Q: The target is the hydrogenase 3 maturation endopeptidase HyCI, from unclassified Candidatus Omnitrophota.

Target sequence: MKKNIKDKISRIVKKGGVVFMGVGNPLRSDDYAGLYVISKLKGDIFIDAGQMPENYTGRIAKIKPRKVLIVDAVDFKAAPGEIGIFDASQAGEFNFSTHGMSLGLFSSQLKQYGVESVLLVGIQPQSLEIKENTLSAVVKKTADELIEILKGGV

Starting binder: RRRRRRRRRRLARLLLKVLTYKMISMMKDYIEVIERGASERLKRYAVRLLEKHRVQFADLIFRLARELR

Co-folded model of the target and the binder:
Amino acid sequence: MKKNIKDKISRIVKKGGVVFMGVGNPLRSDDYAGLYVISKLKGDIFIDAGQMPENYTGRIAKIKPRKVLIVDAVDFKAAPGEIGIFDASQAGEFNFSTHGMSLGLFSSQLKQYGVESVLLVGIQPQSLEIKENTLSAVVKKTADELIEILKGGV
Amino acid sequence: RRRRRRRRRRLARLLLKVLTYKMISMMKDYIEVIERGASERLKRYAVRLLEKHRVQFADLIFRLARELR
Repeated sequence: MKKNIKDKISRIVKKGGVVFMGVGNPLRSDDYAGLYVISKLKGDIFIDAGQMPENYTGRIAKIKPRKVLIVDAVDFKAAPGEIGIFDASQAGEFNFSTHGMSLGLFSSQLKQYGVESVLLVGIQPQSLEIKENTLSAVVKKTADELIEILKGGV
Repeated sequence: RRRRRRRRRRLARLLLKVLTYKMISMMKDYIEVIERGASERLKRYAVRLLEKHRVQFADLIFRLARELR
């Protein structure tokens, strides 16, 4: 993972007030990445949204976070396993994941509840083959590094 | 208040439109998994997810429809 991305995520985590959402399809190889990351984390601020983050606005409104970070497999035309940070309001410009079409509107909805910003933490997939709960090695490595950052280190 | 409500209603309308496309896309994907999946375990998993998403879509549609009232 590039140092500047690692440092940016670490700063966001340390400041607090963040809800993390895992988004993905556990039946489609690396499209499981966001759900895998969230499955390794415990606490009310970690939401396993499946393919439907739009269903969790009530929970987010109760938590009243400063930021929401969505972890998802994103085709941003990078090498497999690369990670990027994007403003979720721009997600409609990416026809990039099975879940991205509505994320821009979801971001707008969350901002109406007082969320300052909604960020997309995207991992570039290698494979989207039909295969349950499986990550390619290169994507799993990035996902595991992200998990360590979200735990706030040791 | 009137500006905030108008904005919520516009977002609700746009979300309903996009969620229709999302629902169709997800249903097509689950059908593919059920037809082509390598194991009965995978197929049963796909059916459970399909059932969950059916309920989730119904709930979302109902909530967004309230915003349009």

All structures and outcomes here are computed predictions, not measurements.

Binder Val18 packs against target Met101, Ser102 and Leu105, and Val33 against target Leu27 and Ile130. With V18A and V33I, should we expect improvement?

A: Yes, improvement is expected, and this mutant becomes the parent. Ala18 only grazes the target, while Ile33 adds target Arg28. Its extra carbon may fill that patch better, though either change could be responsible.

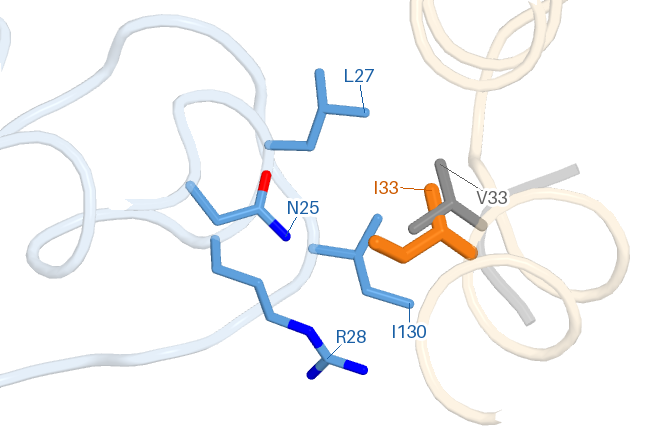
V33I near target Leu27, Arg28 and Ile130, with the old side chain gray, the new orange and the target blue. Here and below, any dashes link polar atoms that lie close in one sampled model; some don't hold up in repeat predictions, and the text doesn't count them.

Q: Binder Arg8 grazes target Gln112, Leu11 meets target Leu105, Asp29 bonds with target Asn25 and Arg28, and Leu60 meets target Glu54 and Asn55. What are R8K, L11I, D29E and L60M likely to do?

A: Likely diminish binding. Ile11 trades Leu105 for Gln112, and Glu29 keeps only the Arg28 salt bridge. Either loss might contribute.

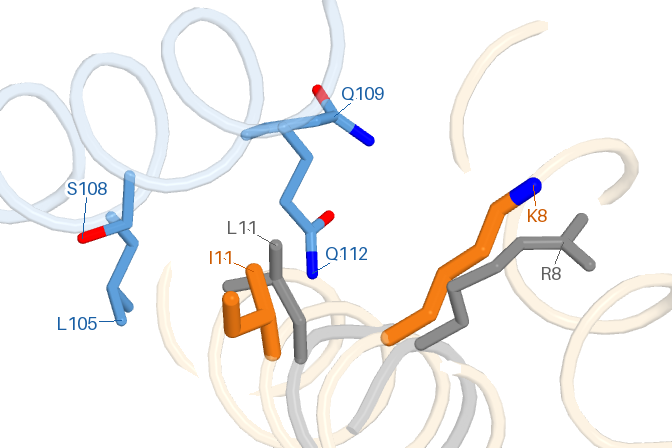
L11I and R8K near target Leu105, Ser108, Gln109 and Gln112.

Q: Binder Arg4 and Glu67 have no steady target contact. Is binding enhanced by R4K and E67L?

A: No, it is predicted to be essentially unaltered. Neither replacement engages the target, which probably explains it.

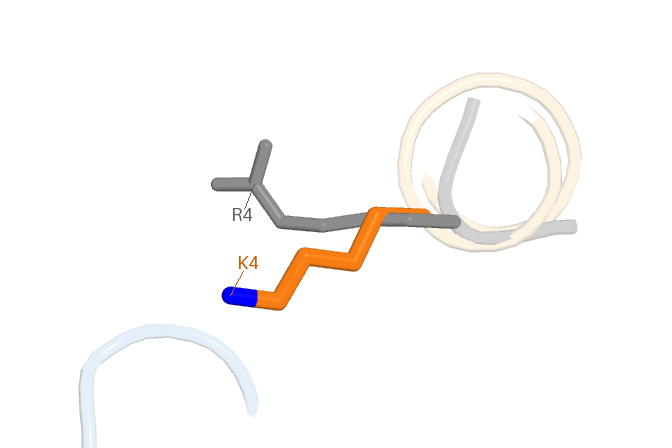
R4K, with no target residue close enough to draw.

Q: Binder Tyr21 lacks steady contact, Met26 meets target Gln51 and Met52, Arg41 pairs with target Glu132, and Phe57 meets target Met52. Tell me if Y21E, M26D, R41K and F57H compromise binding.

A: Yes, predicted binding is compromised. His57 keeps Met52, but Asp26 loses its packing, and the salt bridges from binder positions 41 and 22 disappear. A charge may suit position 26 poorly.

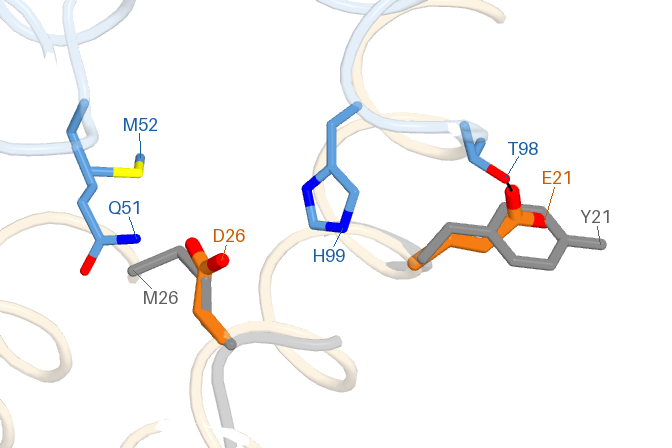
M26D and Y21E near target Gln51, Met52, Thr98 and His99.

Q: Binder Asp29 bonds with target Asn25 and Arg28, and Arg63 grazes target Glu54, Asn55 and Thr57. What would you expect from D29E and R63Q?

A: Probably no change. Glu29 gives up the salt bridge but hydrogen-bonds to Asn25 and target Gln51, while Gln63 bonds to Thr57. The exchanges may balance.

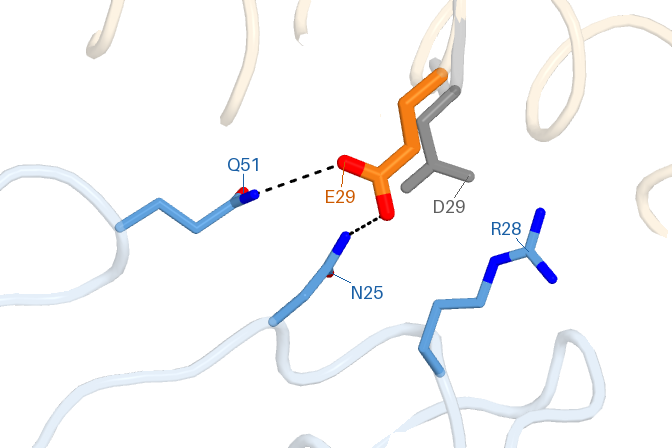
D29E near target Asn25, Arg28 and Gln51.

Q: Binder Leu11, Met26, Leu42 and Leu60 pack around target Leu105, Met52, Ile130 and Glu54, respectively. Should L11I, M26I, L42I and L60V improve the binder?

A: No, expect no meaningful change. Ile11 loses Leu105, Ile26 loses Met52 and Ile42 loosens, but Val60 gains Met52. Keeping these positions hydrophobic may preserve enough packing.

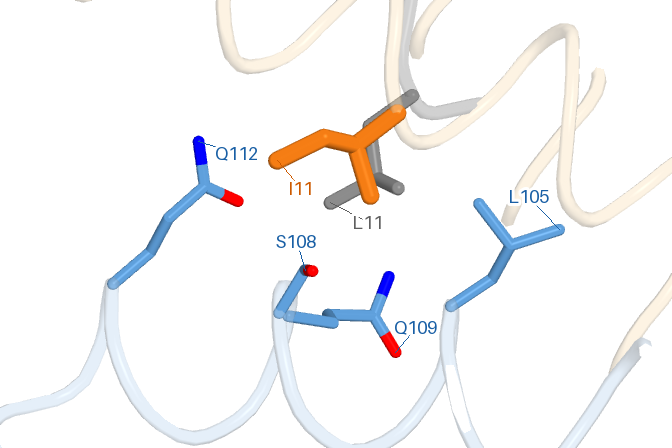
L11I near target Leu105, Ser108, Gln109 and Gln112.

Q: Binder Arg8 grazes target Gln112, Arg41 pairs with target Glu132, Tyr45 covers target Pro26, Leu27 and Glu132, and Ala46 grazes Leu27. What are R8Q, R41K, Y45F and A46K likely to do?

A: Likely diminish binding greatly. The binder cannot be placed reliably, so contacts offer no explanation. A long, charged Lys46 might fit badly beside Leu27.

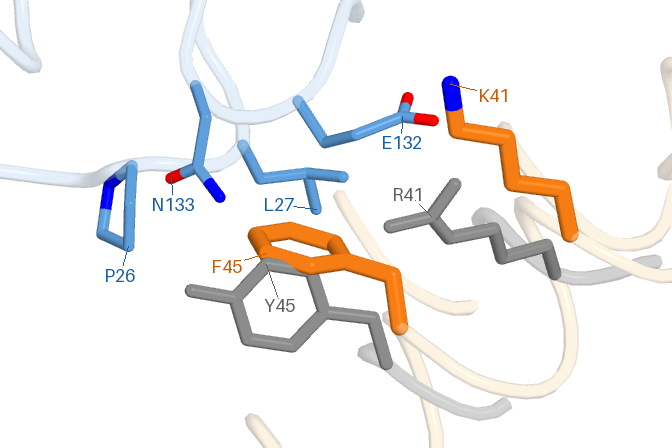
Y45F and R41K near target Pro26, Leu27, Glu132 and Asn133.

Q: Binder Lys22 bonds to the backbone of target Gln51, touches target Met52 and pairs with target Glu54, while Glu32 pairs with target Arg28. Is binding enhanced by K22M and E32S?

A: No, it is predicted to diminish. Both replacements only brush the target. Methionine has roughly lysine's reach without its charged tip, so lost charge pairing at either site is a plausible cause.

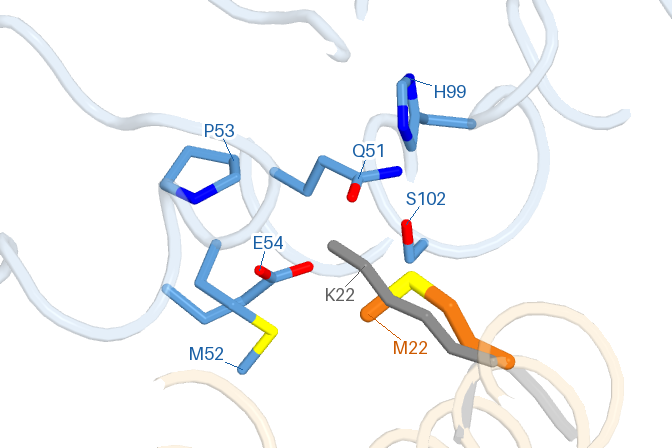
K22M near target Gln51, Met52, Glu54 and His99.

Q: Binder Lys22 holds target Gln51 and Glu54, and Ala46 grazes target Leu27. Tell me if K22D and A46L compromise binding.

A: Yes, severely in the prediction, with no dependable binding arrangement. Asp22 could repel Glu54, and Leu46 could crowd the interface.

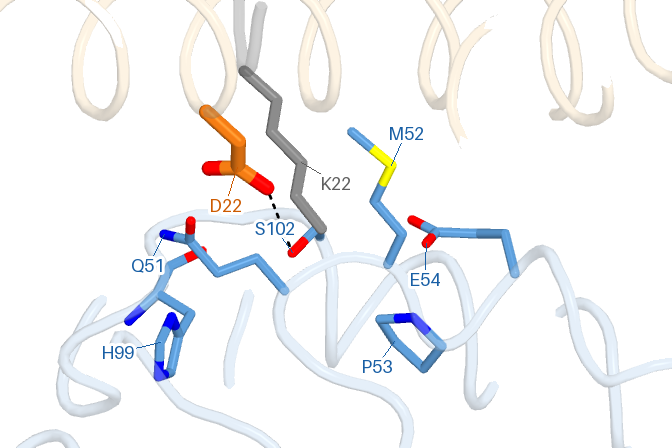
K22D near target Gln51, Met52, Glu54 and His99.

Q: Binder Lys22 pairs with target Glu54, Leu42 lies against target Ile130, Lys131 and Glu132, and Leu49 against target Pro26 and Leu27. What would you expect from K22S, L42S and L49Y?

A: Probably much weaker binding. All the replacements make only glancing contact, and Tyr49 shifts toward target Gln51 and Met52. Losing a salt bridge and hydrophobic packing together likely explains it.

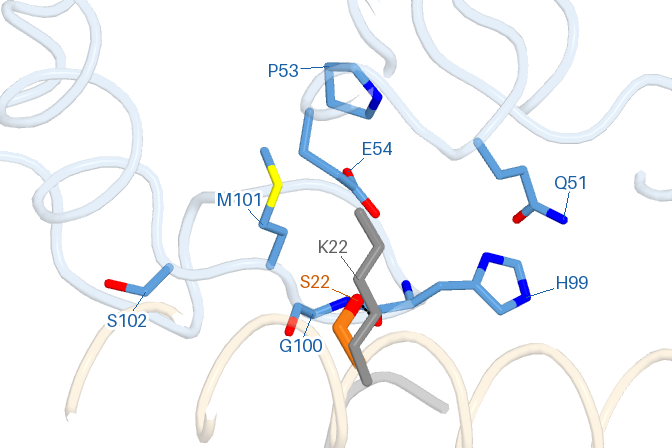
K22S near target Gln51, Glu54, His99, Gly100 and Met101.

Q: Binder Ser25 lacks steady contact, Met26 meets target Gln51 and Met52, Tyr45 covers target Pro26, Leu27 and Glu132, and Leu60 meets target Glu54 and Asn55. Should S25L, M26I, Y45R and L60T improve the binder?

A: No, expect no meaningful change. Arg45 keeps its packing and adds bonds to Glu132 and target Asn133, Leu25 reaches target Thr98, and Thr60 bonds to Asn55. Binder Gln56 loses its packing, perhaps offsetting these gains.

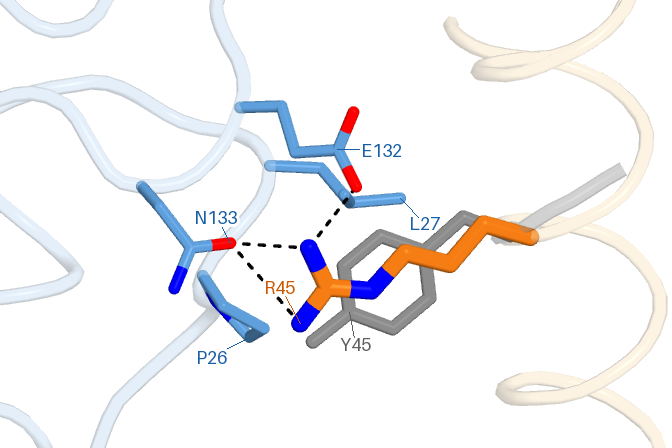
Y45R near target Pro26, Leu27, Glu132 and Asn133.

Q: Binder Leu11 meets target Leu105, Ser108 and Gln109, Leu42 lies against target Ile130, and Asp59 and Arg63 graze target Asn55. What are L11Y, L42R, D59S and R63N likely to do?

A: Likely diminish binding. Arg42 gains a salt bridge to target Glu132, but Tyr11 only skims Ser108 and Asn63 loses contact. The aromatic ring may fit poorly against this target helix.

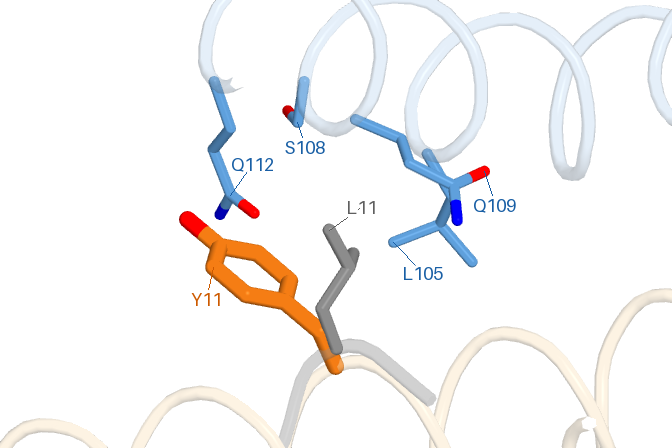
L11Y near target Leu105, Ser108, Gln109 and Gln112.

Q: Binder Tyr21 lacks steady contact, Leu42 lies against target Ile130, His53 bonds to target Gln51, and Leu60 meets target Glu54 and Asn55. Is binding enhanced by Y21V, L42A, H53E and L60V?

A: No, it is predicted to diminish. Glu53 keeps the bond and Val60 adds target Met52, but Ala42 loses Ile130. Alanine is probably too short there.

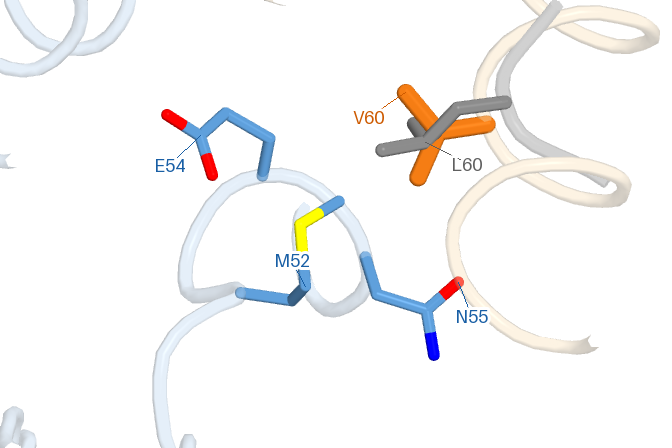
L60V near target Met52, Glu54 and Asn55.

Q: Binder Leu16 lacks steady contact, Arg36 grazes target Ile130, Tyr45 covers target Pro26, Leu27 and Glu132, and Gln56 meets target Met52 and Asn55. Tell me if L16S, R36E, Y45R and Q56E compromise binding.

A: They don't; they strengthen predicted binding, making this the parent. Arg45 packs against Pro26 and Leu27, pairs with Glu132 and bonds to target Asn133, while Glu56 keeps Met52. Arginine's long stem and charged tip seem well suited, but Y45R also appears in a neutral mutant, so the credit is uncertain.

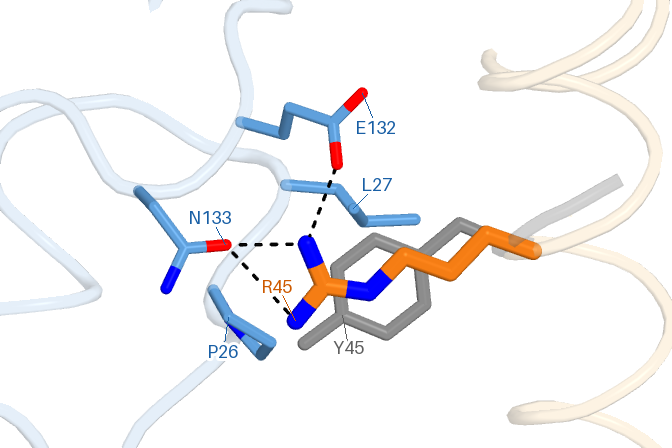
Y45R near target Pro26, Leu27, Glu132 and Asn133.

Q: Binder Leu60 now meets only target Glu54, and Glu67 and Leu68 lack steady contact. What would you expect from L60V, E67L and L68M?

A: Probably stronger binding, and this becomes the parent. Val60 adds target Asn55, and Leu67 brushes target Gln109 and Tyr113. These small shifts don't clearly explain the gain.

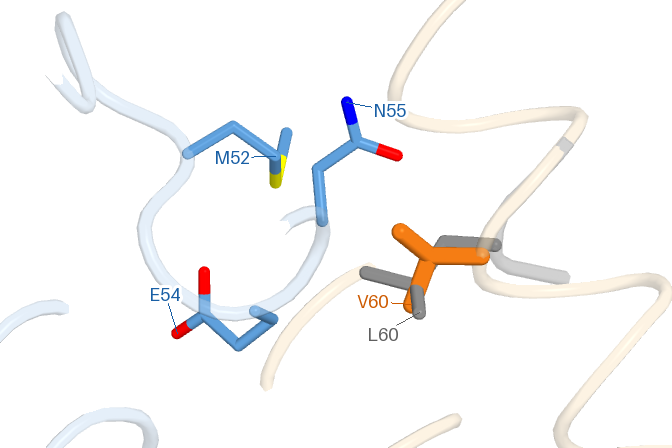
L60V near target Met52, Glu54 and Asn55.

Q: Binder Tyr30 packs against and hydrogen-bonds to target Gln51, and Gly37, in the loop between the binder's helices, lacks steady contact. Should Y30L and G37S improve the binder?

A: No, expect a steep decline, with no reliable placement on the target. Leucine cannot make tyrosine's hydrogen bond, and serine may strain a turn that suits glycine.

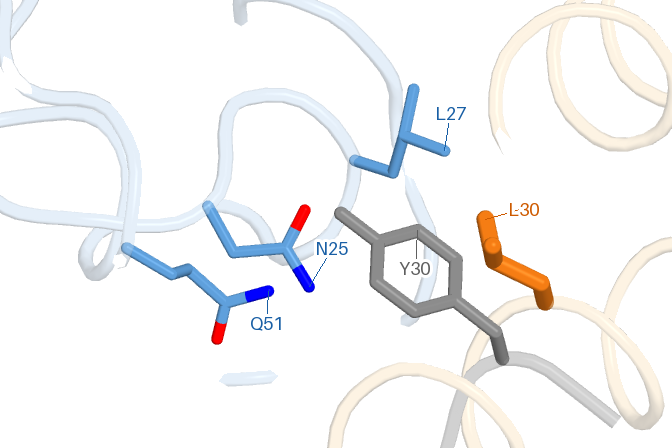
Y30L near target Asn25, Leu27 and Gln51.

Q: Which design comes out best?

A: The one carrying L16S, V18A, V33I, R36E, Y45R, Q56E, L60V, E67L and L68M, predicted to bind far better than the start.

Final binder: RRRRRRRRRRLARLLSKALTYKMISMMKDYIEIIEEGASERLKRRAVRLLEKHRVEFADVIFRLARLMR

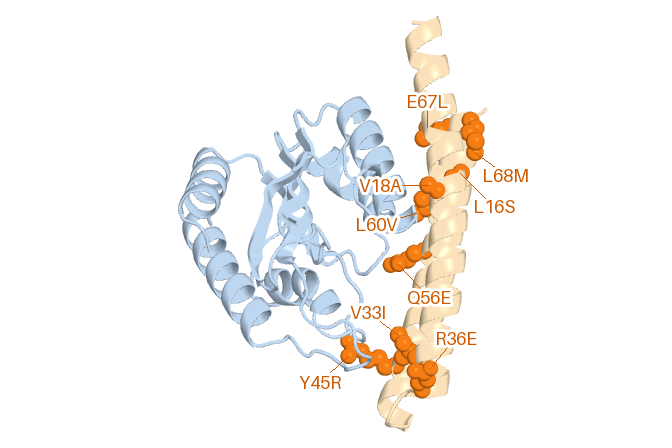
The final complex, target pale blue and binder pale orange, with changed side chains as orange spheres.

Q: What does this target want from a binder?

A: The predictions favor hydrophobic packing flanked by complementary charges, though no mutant tests a change alone. On the binder's first helix, leucines 11, 14 and 15 cover target Leu105, with a small Ala18 nearby. Lys22 pairs with target Glu54, Met26 and Tyr30 meet target Gln51, and Asp29 and Glu32 pair with target Arg28.

Aliphatic side chains at binder positions 33, 42 and 49 cover target Pro26, Leu27 and Ile130. Arginines 41 and 45 pair with target Glu132, and Val60 rests against target Glu54 and Asn55.

The predictions argue against replacing binder Lys22, shrinking Leu42, enlarging Ala46, putting a charge at 26 or tyrosine at 11 or 49, and changing Tyr30 and Gly37 together.